Side-chain replacements in a minibinder against KdgR

The surface that this binder covered was mostly helical: a strip of methionine, leucine and alanine side chains, bordered by charged residues and neighbouring loops. It belonged to KdgR, a DNA-binding transcriptional regulator from Spirochaetales. The binder, 81 residues long, laid two helices against it.

Target sequence: MSTPKTISAVDRTFTILNALSSVSGINLEDLAKKTKLAKPTVYRFLQTLKELGYVKRDEGDRWYLTLKLFSLGARALDHIDLPSVSRPVAERLSVDLGETVHMGVLDEQDAIYILKIESRYTIRMYSRLGKRIPLYCTAIGKTLLAYMDEREQKEHLSRLALVPFTPNTIKNRAKLEMELLEIRMHGIATDREEHEEGITCLAAPIFNYSGQVVAAISVSWPKFRFNEDKRDSYIERIKEAAREISAILGWEAQNHIPVPGKGNR

Starting binder sequence: SLEAMFEHAEALLAVARGLADEMDRLDDRADRGEAAGLDGSPDGRATLARLARSEERFAPYSDSMFRLIDEYRRRKREAAR

Predicted structure:
């Protein structure tokens, strides 16, 4: 006697829904090919999904998703408390690296700490939840800037005054722009004593389901505890934590690419 | 290919990094000169002129590279599907 690991009808339903998400309308025959399901089976599922309001059929016999799935997903997002879902991941990161972990989000022209897991060491950096930190000289801030879309990033950059906090603060706009490009390419930001002397930070971006940056997670070391020989392992561990939180927010389930330049007559 | 795009972007980043580093050094020199009251000297004026030229050279690189990096990231996500 064998027992299926999953319910086949549910598996087939989501196979069909995922296939519909990757195209802009599809006829029954092509959908059956794409899903590797028998055409009569696909039709029965589409009819039920249409009855439930999740798909529609146009006059050319093409099938589409409706916005009902988006509405359902949007309500799930309304219930996510980002600090709460992130805390177990941030705690494991802090245990593994032994240092203070922060999460920050954008608010106007600053970043704000929304989560902190304190270092276990007696000598550790000071910080408070709700503290506003500059975008241009913190690892979290530079991560948030680096992953903005181009227009939004340019607007923030045009309004920044690069006030020096330390001798290492980036004060040249071209150098900041270059560093943001490097962060955007490589997925990691560094604060090399730029906001506070004696403190080095690394940060990685957290994305939501649409691929937008919504937060950054960081680890902060007193300089004397930062081991350059372990830098790559620190980076990979921080990126792993960021990817784990992003997955909770629905990232990596990006099943379609927006069509550029639509609507022109 | 995706690997070729990555290497191209890295090569352009290296060039742009060199320009940005030069501008940072020129900014530091200009700041030291201003603090010493020498910003109006021939040396101070030459430093500011070099800085302005470097900024003009950098601006097209920054715009181009943003778009190249975004295209690389887009193709990388497509290849992962």
């Amino acid at each position: 006697m064998s027992t299926p690991k999953t319910i086949s009808a549910v598996d087939r339903t989501f196979t069909i829904l995922n296939a519909l998400s990757s195209v802009s309308g599809i006829n029954l025959e092509d959908l059956a090919k794409k899903t590797k399901l028998a055409k009569p089976t696909v039709y029965r599922f589409l009819q039920t999904l249409k009855e439930l309001g999740y798909v529609k059929r146009d006059e050319g016999d093409r099938w589409y998703l409706t916005l009902k799935l988006f509405s359902l997903g949007a309500r799930a997002l309304d219930h996510i408390d980002l600090p709460s879902v992130s805390r177990p991941v941030a705690e494991r990161l802090s245990v593994d690296l032994g240092e203070t972990v922060h999460m920050g989000v954008l608010d106007e022209q600053d970043a704000i700490y929304i989560l902190k897991i304190e270092s276990r060491y007696t000598i550790r950096m000071y910080s408070r939840l709700g503290k506003r930190i500059p975008l241009y000289c913190t690892a979290i801030g530079k991560t948030l800037l680096a992953y903005m879309d181009e227009r939004e990033q340019k607007e923030h950059l045009s309004r920044l005054a690069l006030v020096p906090f330390t001798p290492n603060t980036i004060k040249n706009r071209a150098k900041l722009e270059m560093e943001l490009l490097e962060i955007r390419m490589h997925g990691i930001a560094t604060d090399r004593e730029e906001h506070e002397e004696g403190i080095t930070c690394l940060a990685a971006p957290i994305f939501n389901y649409s691929g937008q940056v919504v937060a950054a997670i960081s680890v902060s070391w007193p300089k004397f505890r930062f081991n350059e020989d372990k830098r790559d392992s620190y980076i990979e561990r921080i990126k792993e934590a960021a990817r784990e939180i992003s997955a909770i927010l629905g990232w990596e389930a990006q099943n379609h690419i927006p069509v550029p330049g639509k609507g022109n007559r | 290919s995706l690997e070729a795009m990555f290497e191209h972007a890295e090569a352009l980043l290296a060039v742009a990094r060199g320009l940005a580093d030069e501008m940072d050094r020129l900014d530091d020199r200009a700041d030291r000169g201003e603090a010493a009251g020498l910003d109006g000297s021939p040396d101070g004026r030459a430093t500011l002129a070099r800085l302005a030229r470097s900024e003009e050279r950098f601006a097209p690189y920054s715009d181009s590279m943003f778009r190249l990096i975004d295209e690389y990231r887009r193709r990388k996500r497509e290849a992962a599907r």

Every structure and effect described here came from a computer model, and none was measured. Each step made a pair of replacements in the best design so far. Residues numbered up to 81 are the binder's, and all higher numbers are the target's.

The first step was F6->R + A9->V, in the binder's first helix, where both old residues rested against the target's M185. The prediction flagged the variant as probably far tighter than the starting design, and both replacements were carried forward. V9 still packed against M185, R6 only grazed it, and the binder's E10 now lay against H186 as well as hydrogen bonding to it. Valine may have filled the space beside the methionine better than alanine, although its share could not be separated from that of R6.

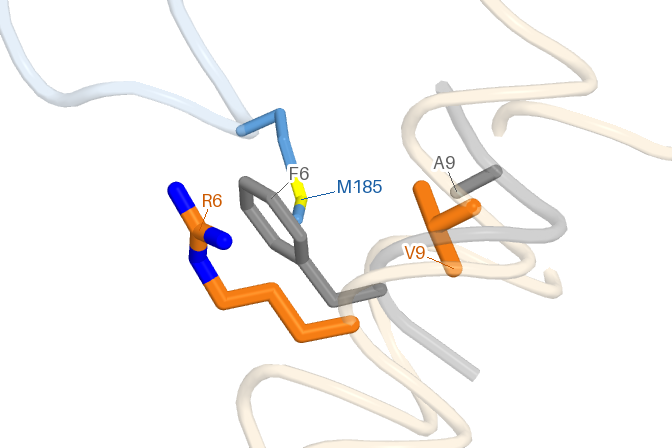
F6->R and A9->V beside the target's M185, with old side chains in gray, new ones in orange and target residues in blue. Throughout, dashed lines are the polar contacts of just the one model drawn; a bond that most other predictions lack is treated as absent in the text.

M65->W + R67->G altered the second helix, where M65 touched the target's L181 and R67 formed a salt bridge with E150 while lying near the like-charged K154. This variant was predicted to lose a great deal of affinity and was dropped. W65 still reached L181, but G67 had no lasting contact. Glycine gave up the salt bridge and probably weakened the helix, and tryptophan may have been too bulky for its site.

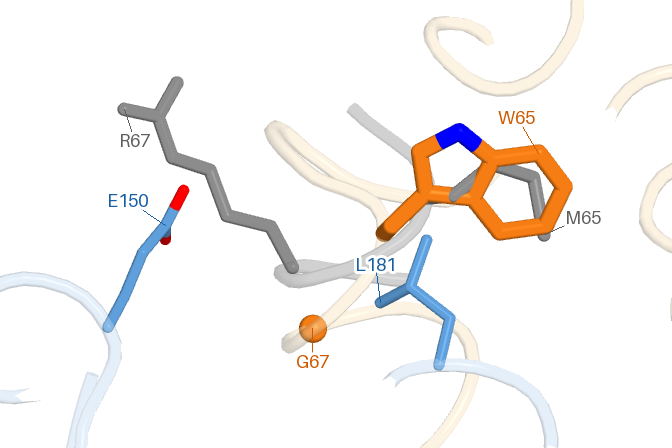
M65->W and R67->G with the target's E150 and L181.

Next came F66->N + Y72->V. F66 lay across the target's E150, L181 and R184, and Y72 leaned on M185. With these replacements, the complex was expected to form far less readily, so neither was kept. The model could not place the binder with confidence, leaving no new contacts to interpret. Removing both aromatic rings plausibly took away too much of the nonpolar surface that seated the second helix.

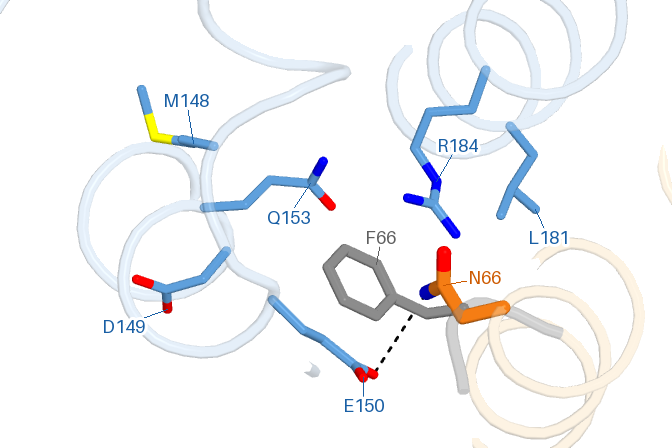
F66->N among target residues including E150, L181 and R184.

In D21->E + D31->N, the first aspartate had formed a salt bridge with the target's K175, and the second had only brushed K171. Relative to the best design so far, predicted binding was about unchanged, and the pair was not adopted. Neither new residue held a contact with the target. The bridge from D21 therefore seemed dispensable, as is common for charge pairs that must compete with water.

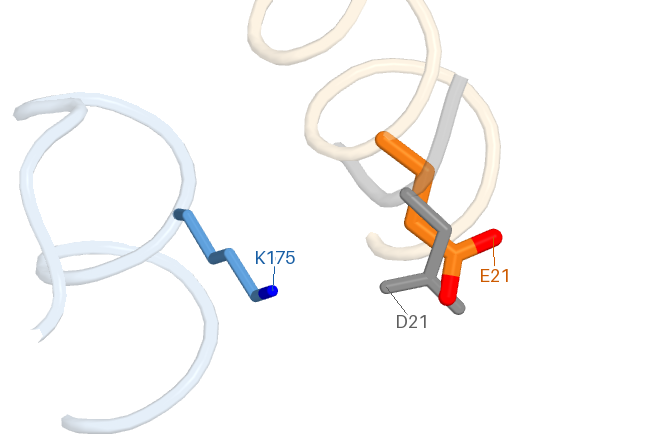
D21->E beside the target's K175.

R17->K + R81->N replaced an arginine that lay against the target's M178 and paired with E182, along with the binder's last residue, which had no stable partner. From what the model said, this likely had little effect on binding, and the best design so far stood. K17 kept M178 but lost the salt bridge, N81 grazed Q254, and the binder's S62 lost its hydrogen bond to E177. Those lost polar links apparently contributed little.

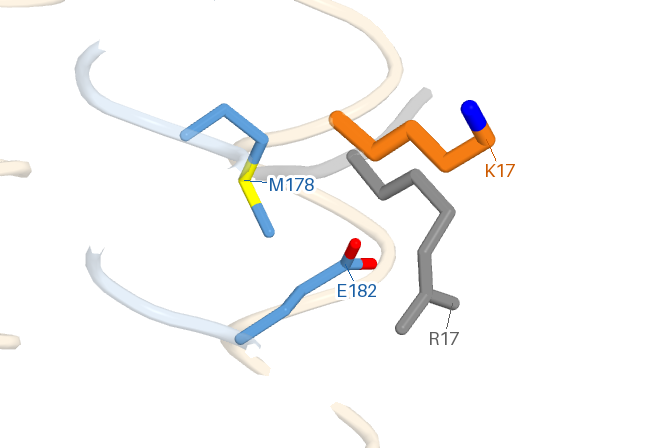
R17->K with the target's M178 and E182.

R6->T + Y72->H returned to the target's M185, which R6 touched lightly and Y72 packed against. The variant was flagged as probably far looser in the prediction and was set aside. No reliable binding arrangement emerged. Both variants that removed Y72 ended this way, suggesting that its large ring mattered at M185, but each carried another replacement that could have been responsible.

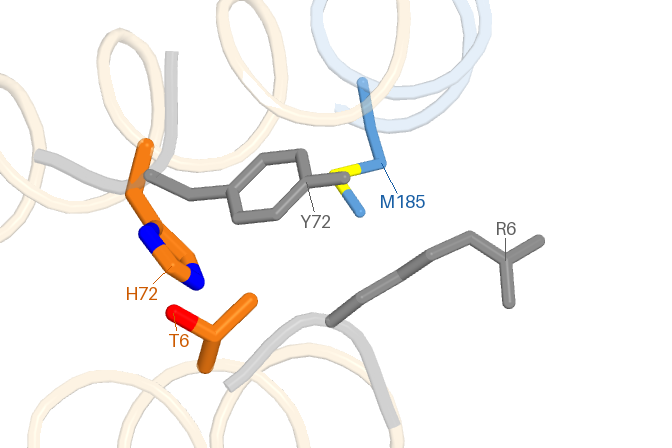
R6->T and Y72->H near the target's M185, with the variant laid onto the earlier design's pose.

The following step was D21->P + D63->I. D21 paired with the target's K175, while D63 paired with K154 and sat close to the negatively charged E150. The variant was computed to lose much of its affinity and was discarded. P21 made no steady contact, I63 scarcely reached E150, and the binder's L13, A16 and R17 all left M178 as L19 came onto it. Since losing the K175 bridge had been tolerated earlier, a likelier cause was proline, which lacks a backbone hydrogen bond donor, distorting the first helix. Losing the K154 bridge may have added to the cost.

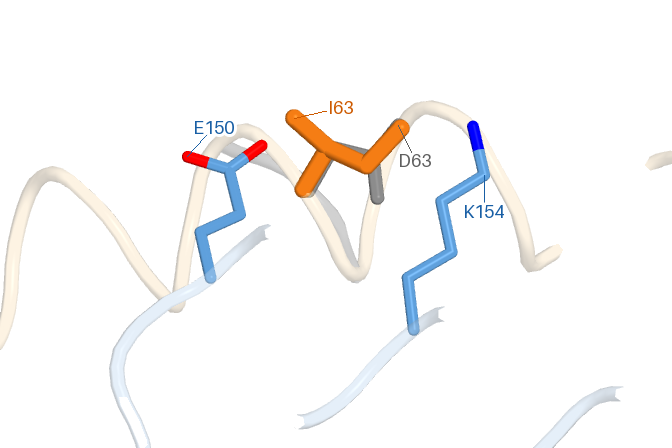
D63->I with the target's E150 and K154.

E10->L + R67->E changed the glutamate that hydrogen bonded to the target's H186 and the arginine that paired with E150. The modelled complex formed less readily, and the replacements were not retained. L10 rested on M185 instead of H186, E67 had no lasting partner, and the binder's F66 picked up D149. The added packing apparently did not repay the lost polar contacts, and a negative charge at position 67 was probably a poor match for E150.

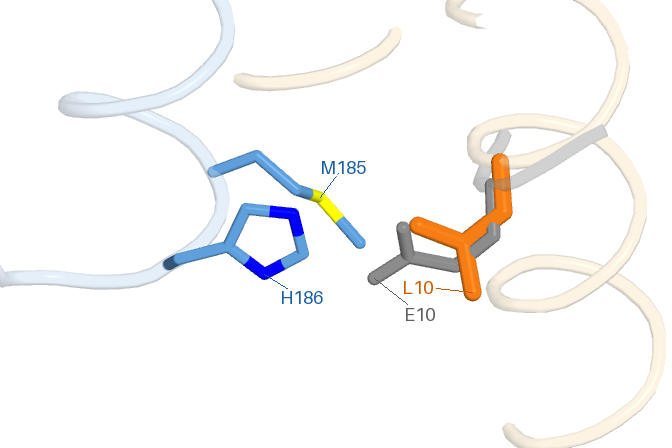
E10->L with the target's M185 and H186.

Before D27->L + M65->Y, D27 hydrogen bonded to N172 in a target loop, and M65 sat against L181. Compared with the best design so far, predicted binding deteriorated sharply, so this pair was left behind. L27 touched N172 but could not hydrogen bond through its side chain, and Y65 stayed on L181. As with tryptophan, a rigid ring at position 65 may have fitted less well than flexible methionine, though the missing hydrogen bond offered another explanation.

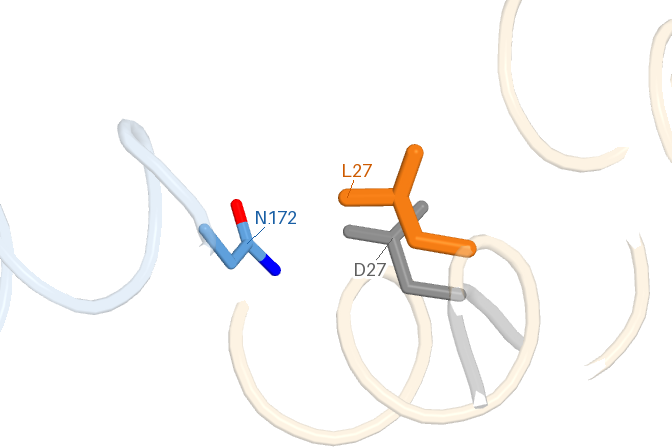
D27->L beside the target's N172.

A16->G + D24->Q involved first-helix residues that rested on the target's M178 and K175, respectively. According to the model, it likely enhanced binding, and the variant became the best design so far. Q24 reached N172 as well as K175, while G16 only skimmed M178. The binder's L13 and R17 also came off M178, with R17 settling against E182. Glutamine's longer reach may have outweighed these losses, but neither replacement was tested alone.

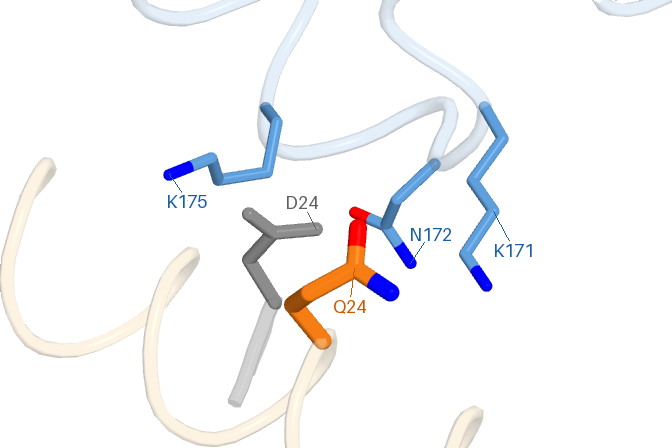
D24->Q with the target's K171, N172 and K175.

On that new background came R17->L + F66->L. R17 lay against the target's E182 in a salt bridge, and F66 covered E150, Q153, L181 and R184. The model marked the variant as probably looser, and it was not kept. L17 touched M178 and E182 without a charge pair, and L66 no longer reached Q153. Because lysine at position 17 had lost the same bridge harmlessly, the smaller side chain at 66 was the more plausible cause.

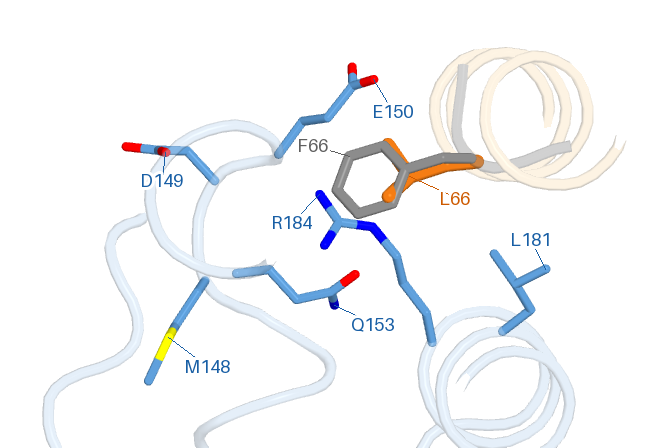
F66->L among target residues including E150, Q153, L181 and R184.

F58->M + I69->S replaced two nonpolar residues of the second helix. F58 contacted the target's A174, E177 and M178, and I69 contacted L181, R184 and M185. A large loss of affinity was predicted, and the variant was dropped. M58 missed E177 and S69 kept only M185, while the binder's A20 left A174. Thinner packing along the target helix probably cost more than a salt bridge gained between D31 and K171 could return.

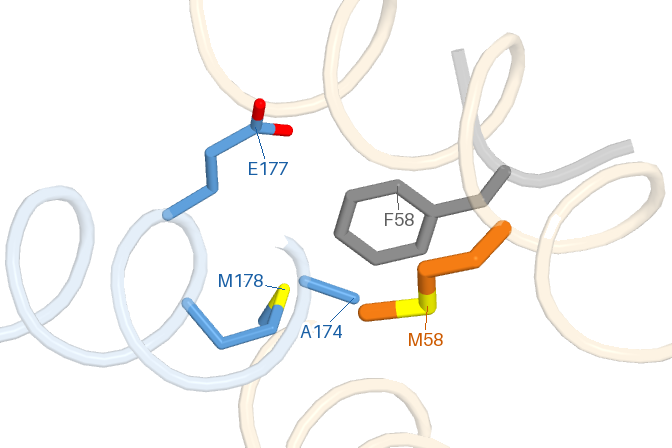
F58->M with the target's A174, E177 and M178.

D28->Q + F58->L changed the same phenylalanine, together with an aspartate that paired with the target's K171. With this pair, the complex was expected to form less readily, and the best design so far remained. Q28 had no stable contact, and L58, like methionine, kept A174 and M178 but lost E177. Nonpolar character alone seemed not to substitute for the ring's breadth, although the lost salt bridge may also have counted.

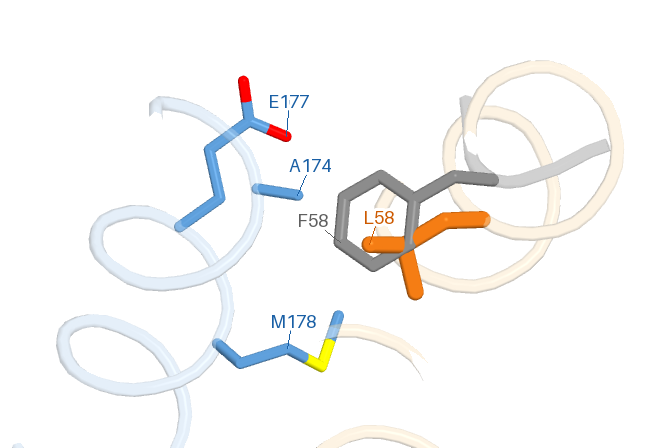
F58->L with the target's A174, E177 and M178.

L13->Q + F58->V combined another change to that ring with replacement of a leucine nestled against the target's L181, E182 and M185. Computed binding deteriorated greatly, and neither was carried forward. Q13 hydrogen bonded to the backbone of L181 and still touched E182 and M185, while V58 fell short of E177. The binder's Y61 gained M178, but E10 lost its hydrogen bond to H186, A20 its contact with A174, and D21 its bridge to K175. A polar group on the nonpolar strip, combined with a short side chain at 58, may have unsettled the whole fit.

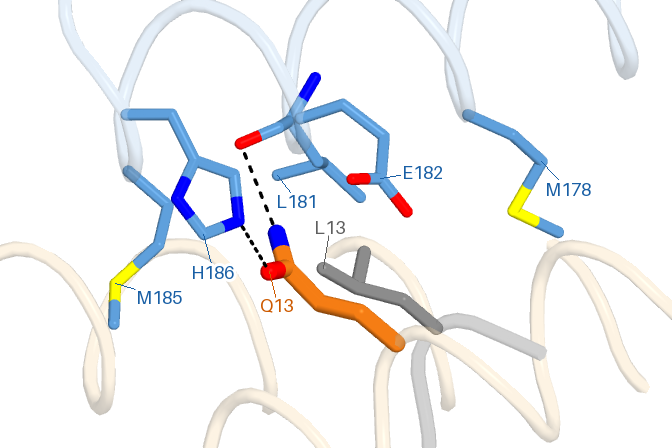
L13->Q among target residues including L181, E182 and M185.

In L48->Q + S62->R, the leucine had no regular contact with the target, and the serine hydrogen bonded to E177. The model suggested that binding was likely unaffected, and the pair was not taken up. Q48 also stayed clear of the target. R62 lay against E177 and hydrogen bonded to Q153, but approached the positive K154, and Y61 again reached M178. The new contacts and the charge repulsion may have roughly cancelled.

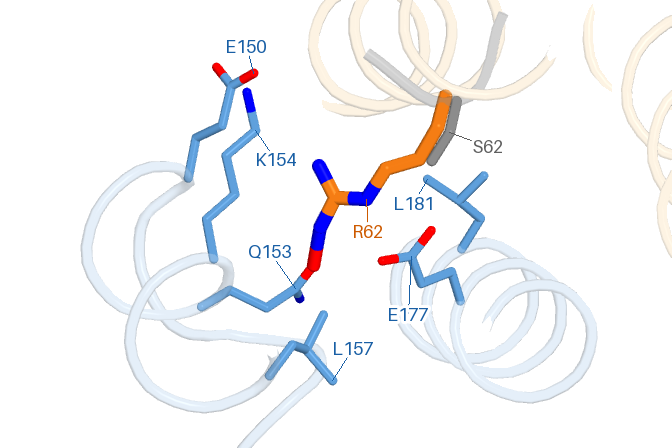
S62->R among target residues including Q153, K154 and E177.

L13->Y + R81->Q replaced the leucine on the target's L181, E182 and M185, and the terminal arginine, which grazed A253. The prediction flagged this variant as probably looser, and it was set aside. Y13 touched M178 and hydrogen bonded to E182, while Q81 brushed Q254 and N255. The binder's M65 gained M178, but E10 and R17 stopped packing against H186 and E182, respectively. Tyrosine no longer covered L181 or M185, perhaps because it was too large for the space leucine had occupied.

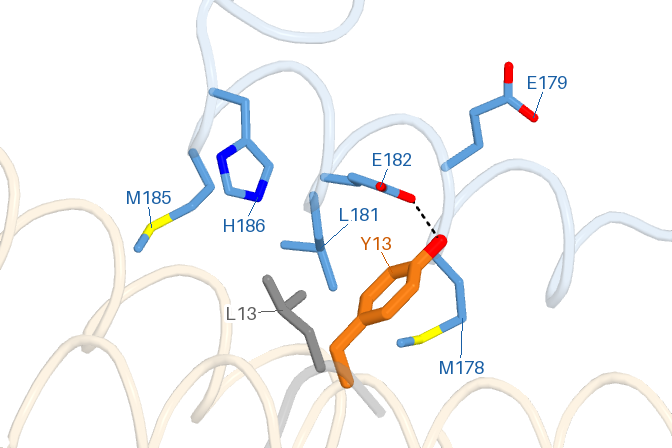
L13->Y among target residues including M178, L181, E182 and M185.

M23->N + G33->L changed a methionine resting on the target's A174 and a glycine with no steady partner. The variant was predicted to gain affinity, and both replacements were kept. N23 retained A174 and added a hydrogen bond to N172. The binder's L13, R17 and Y61 came onto M178, and L13 left E182. The short amide plausibly suited the polar loop, while L33, still out of contact, may have helped by favoring a helix more than glycine did.

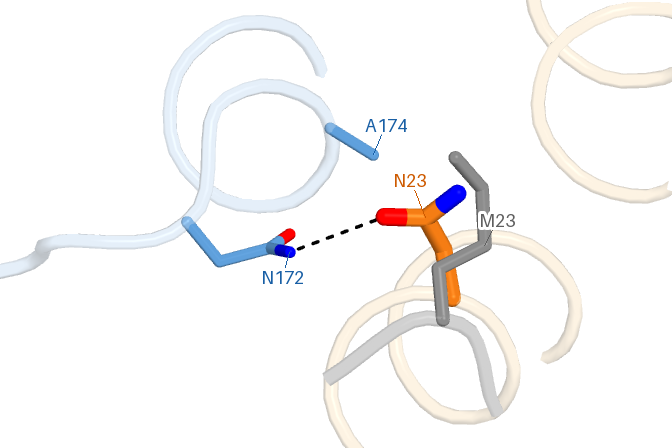
M23->N with the target's N172 and A174.

The best design overall thus carried F6->R + A9->V + A16->G + M23->N + D24->Q + G33->L. It was predicted to bind far better than the starting design, and its interface was modelled with confidence.

Final binder sequence: SLEAMREHVEALLAVGRGLADENQRLDDRADRLEAAGLDGSPDGRATLARLARSEERFAPYSDSMFRLIDEYRRRKREAAR

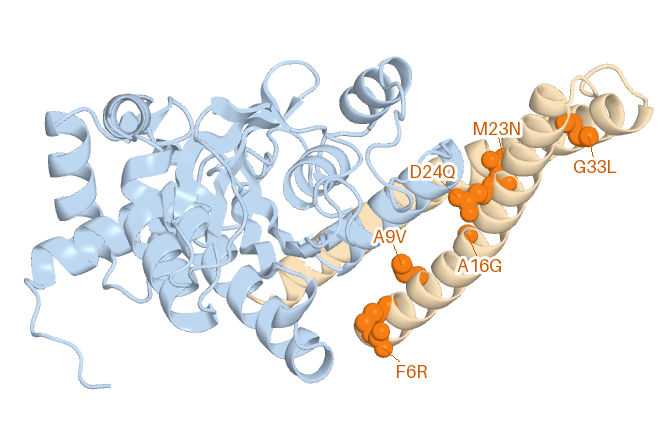
The whole final complex, with the target in pale blue, the binder in pale orange and side chains that differ from the start as orange spheres.

Because replacements always came in pairs, the preferences of single positions remained inferences. Above all, the predictions favored close nonpolar packing along the target's A174, M178, L181 and M185. On the binder, that meant valine at 9, leucine at 13, phenylalanines at 58 and 66, flexible methionine at 65, isoleucine at 69 and tyrosine at 72. Around this core they favored polar partners: amides at 23 and 24 and aspartate at 27 for the target's N172, glutamate at 10 for H186, aspartate at 63 for K154, and arginine at 67 for E150. The salt bridges from 17 and 21 and the serine at 62 appeared more negotiable. The predictions argued against shrinking the side chains at 58, 66, 69 or 72, placing a polar or bulky residue at 13 or a ring at 65, removing the positive charge at 67, and putting proline within the first helix.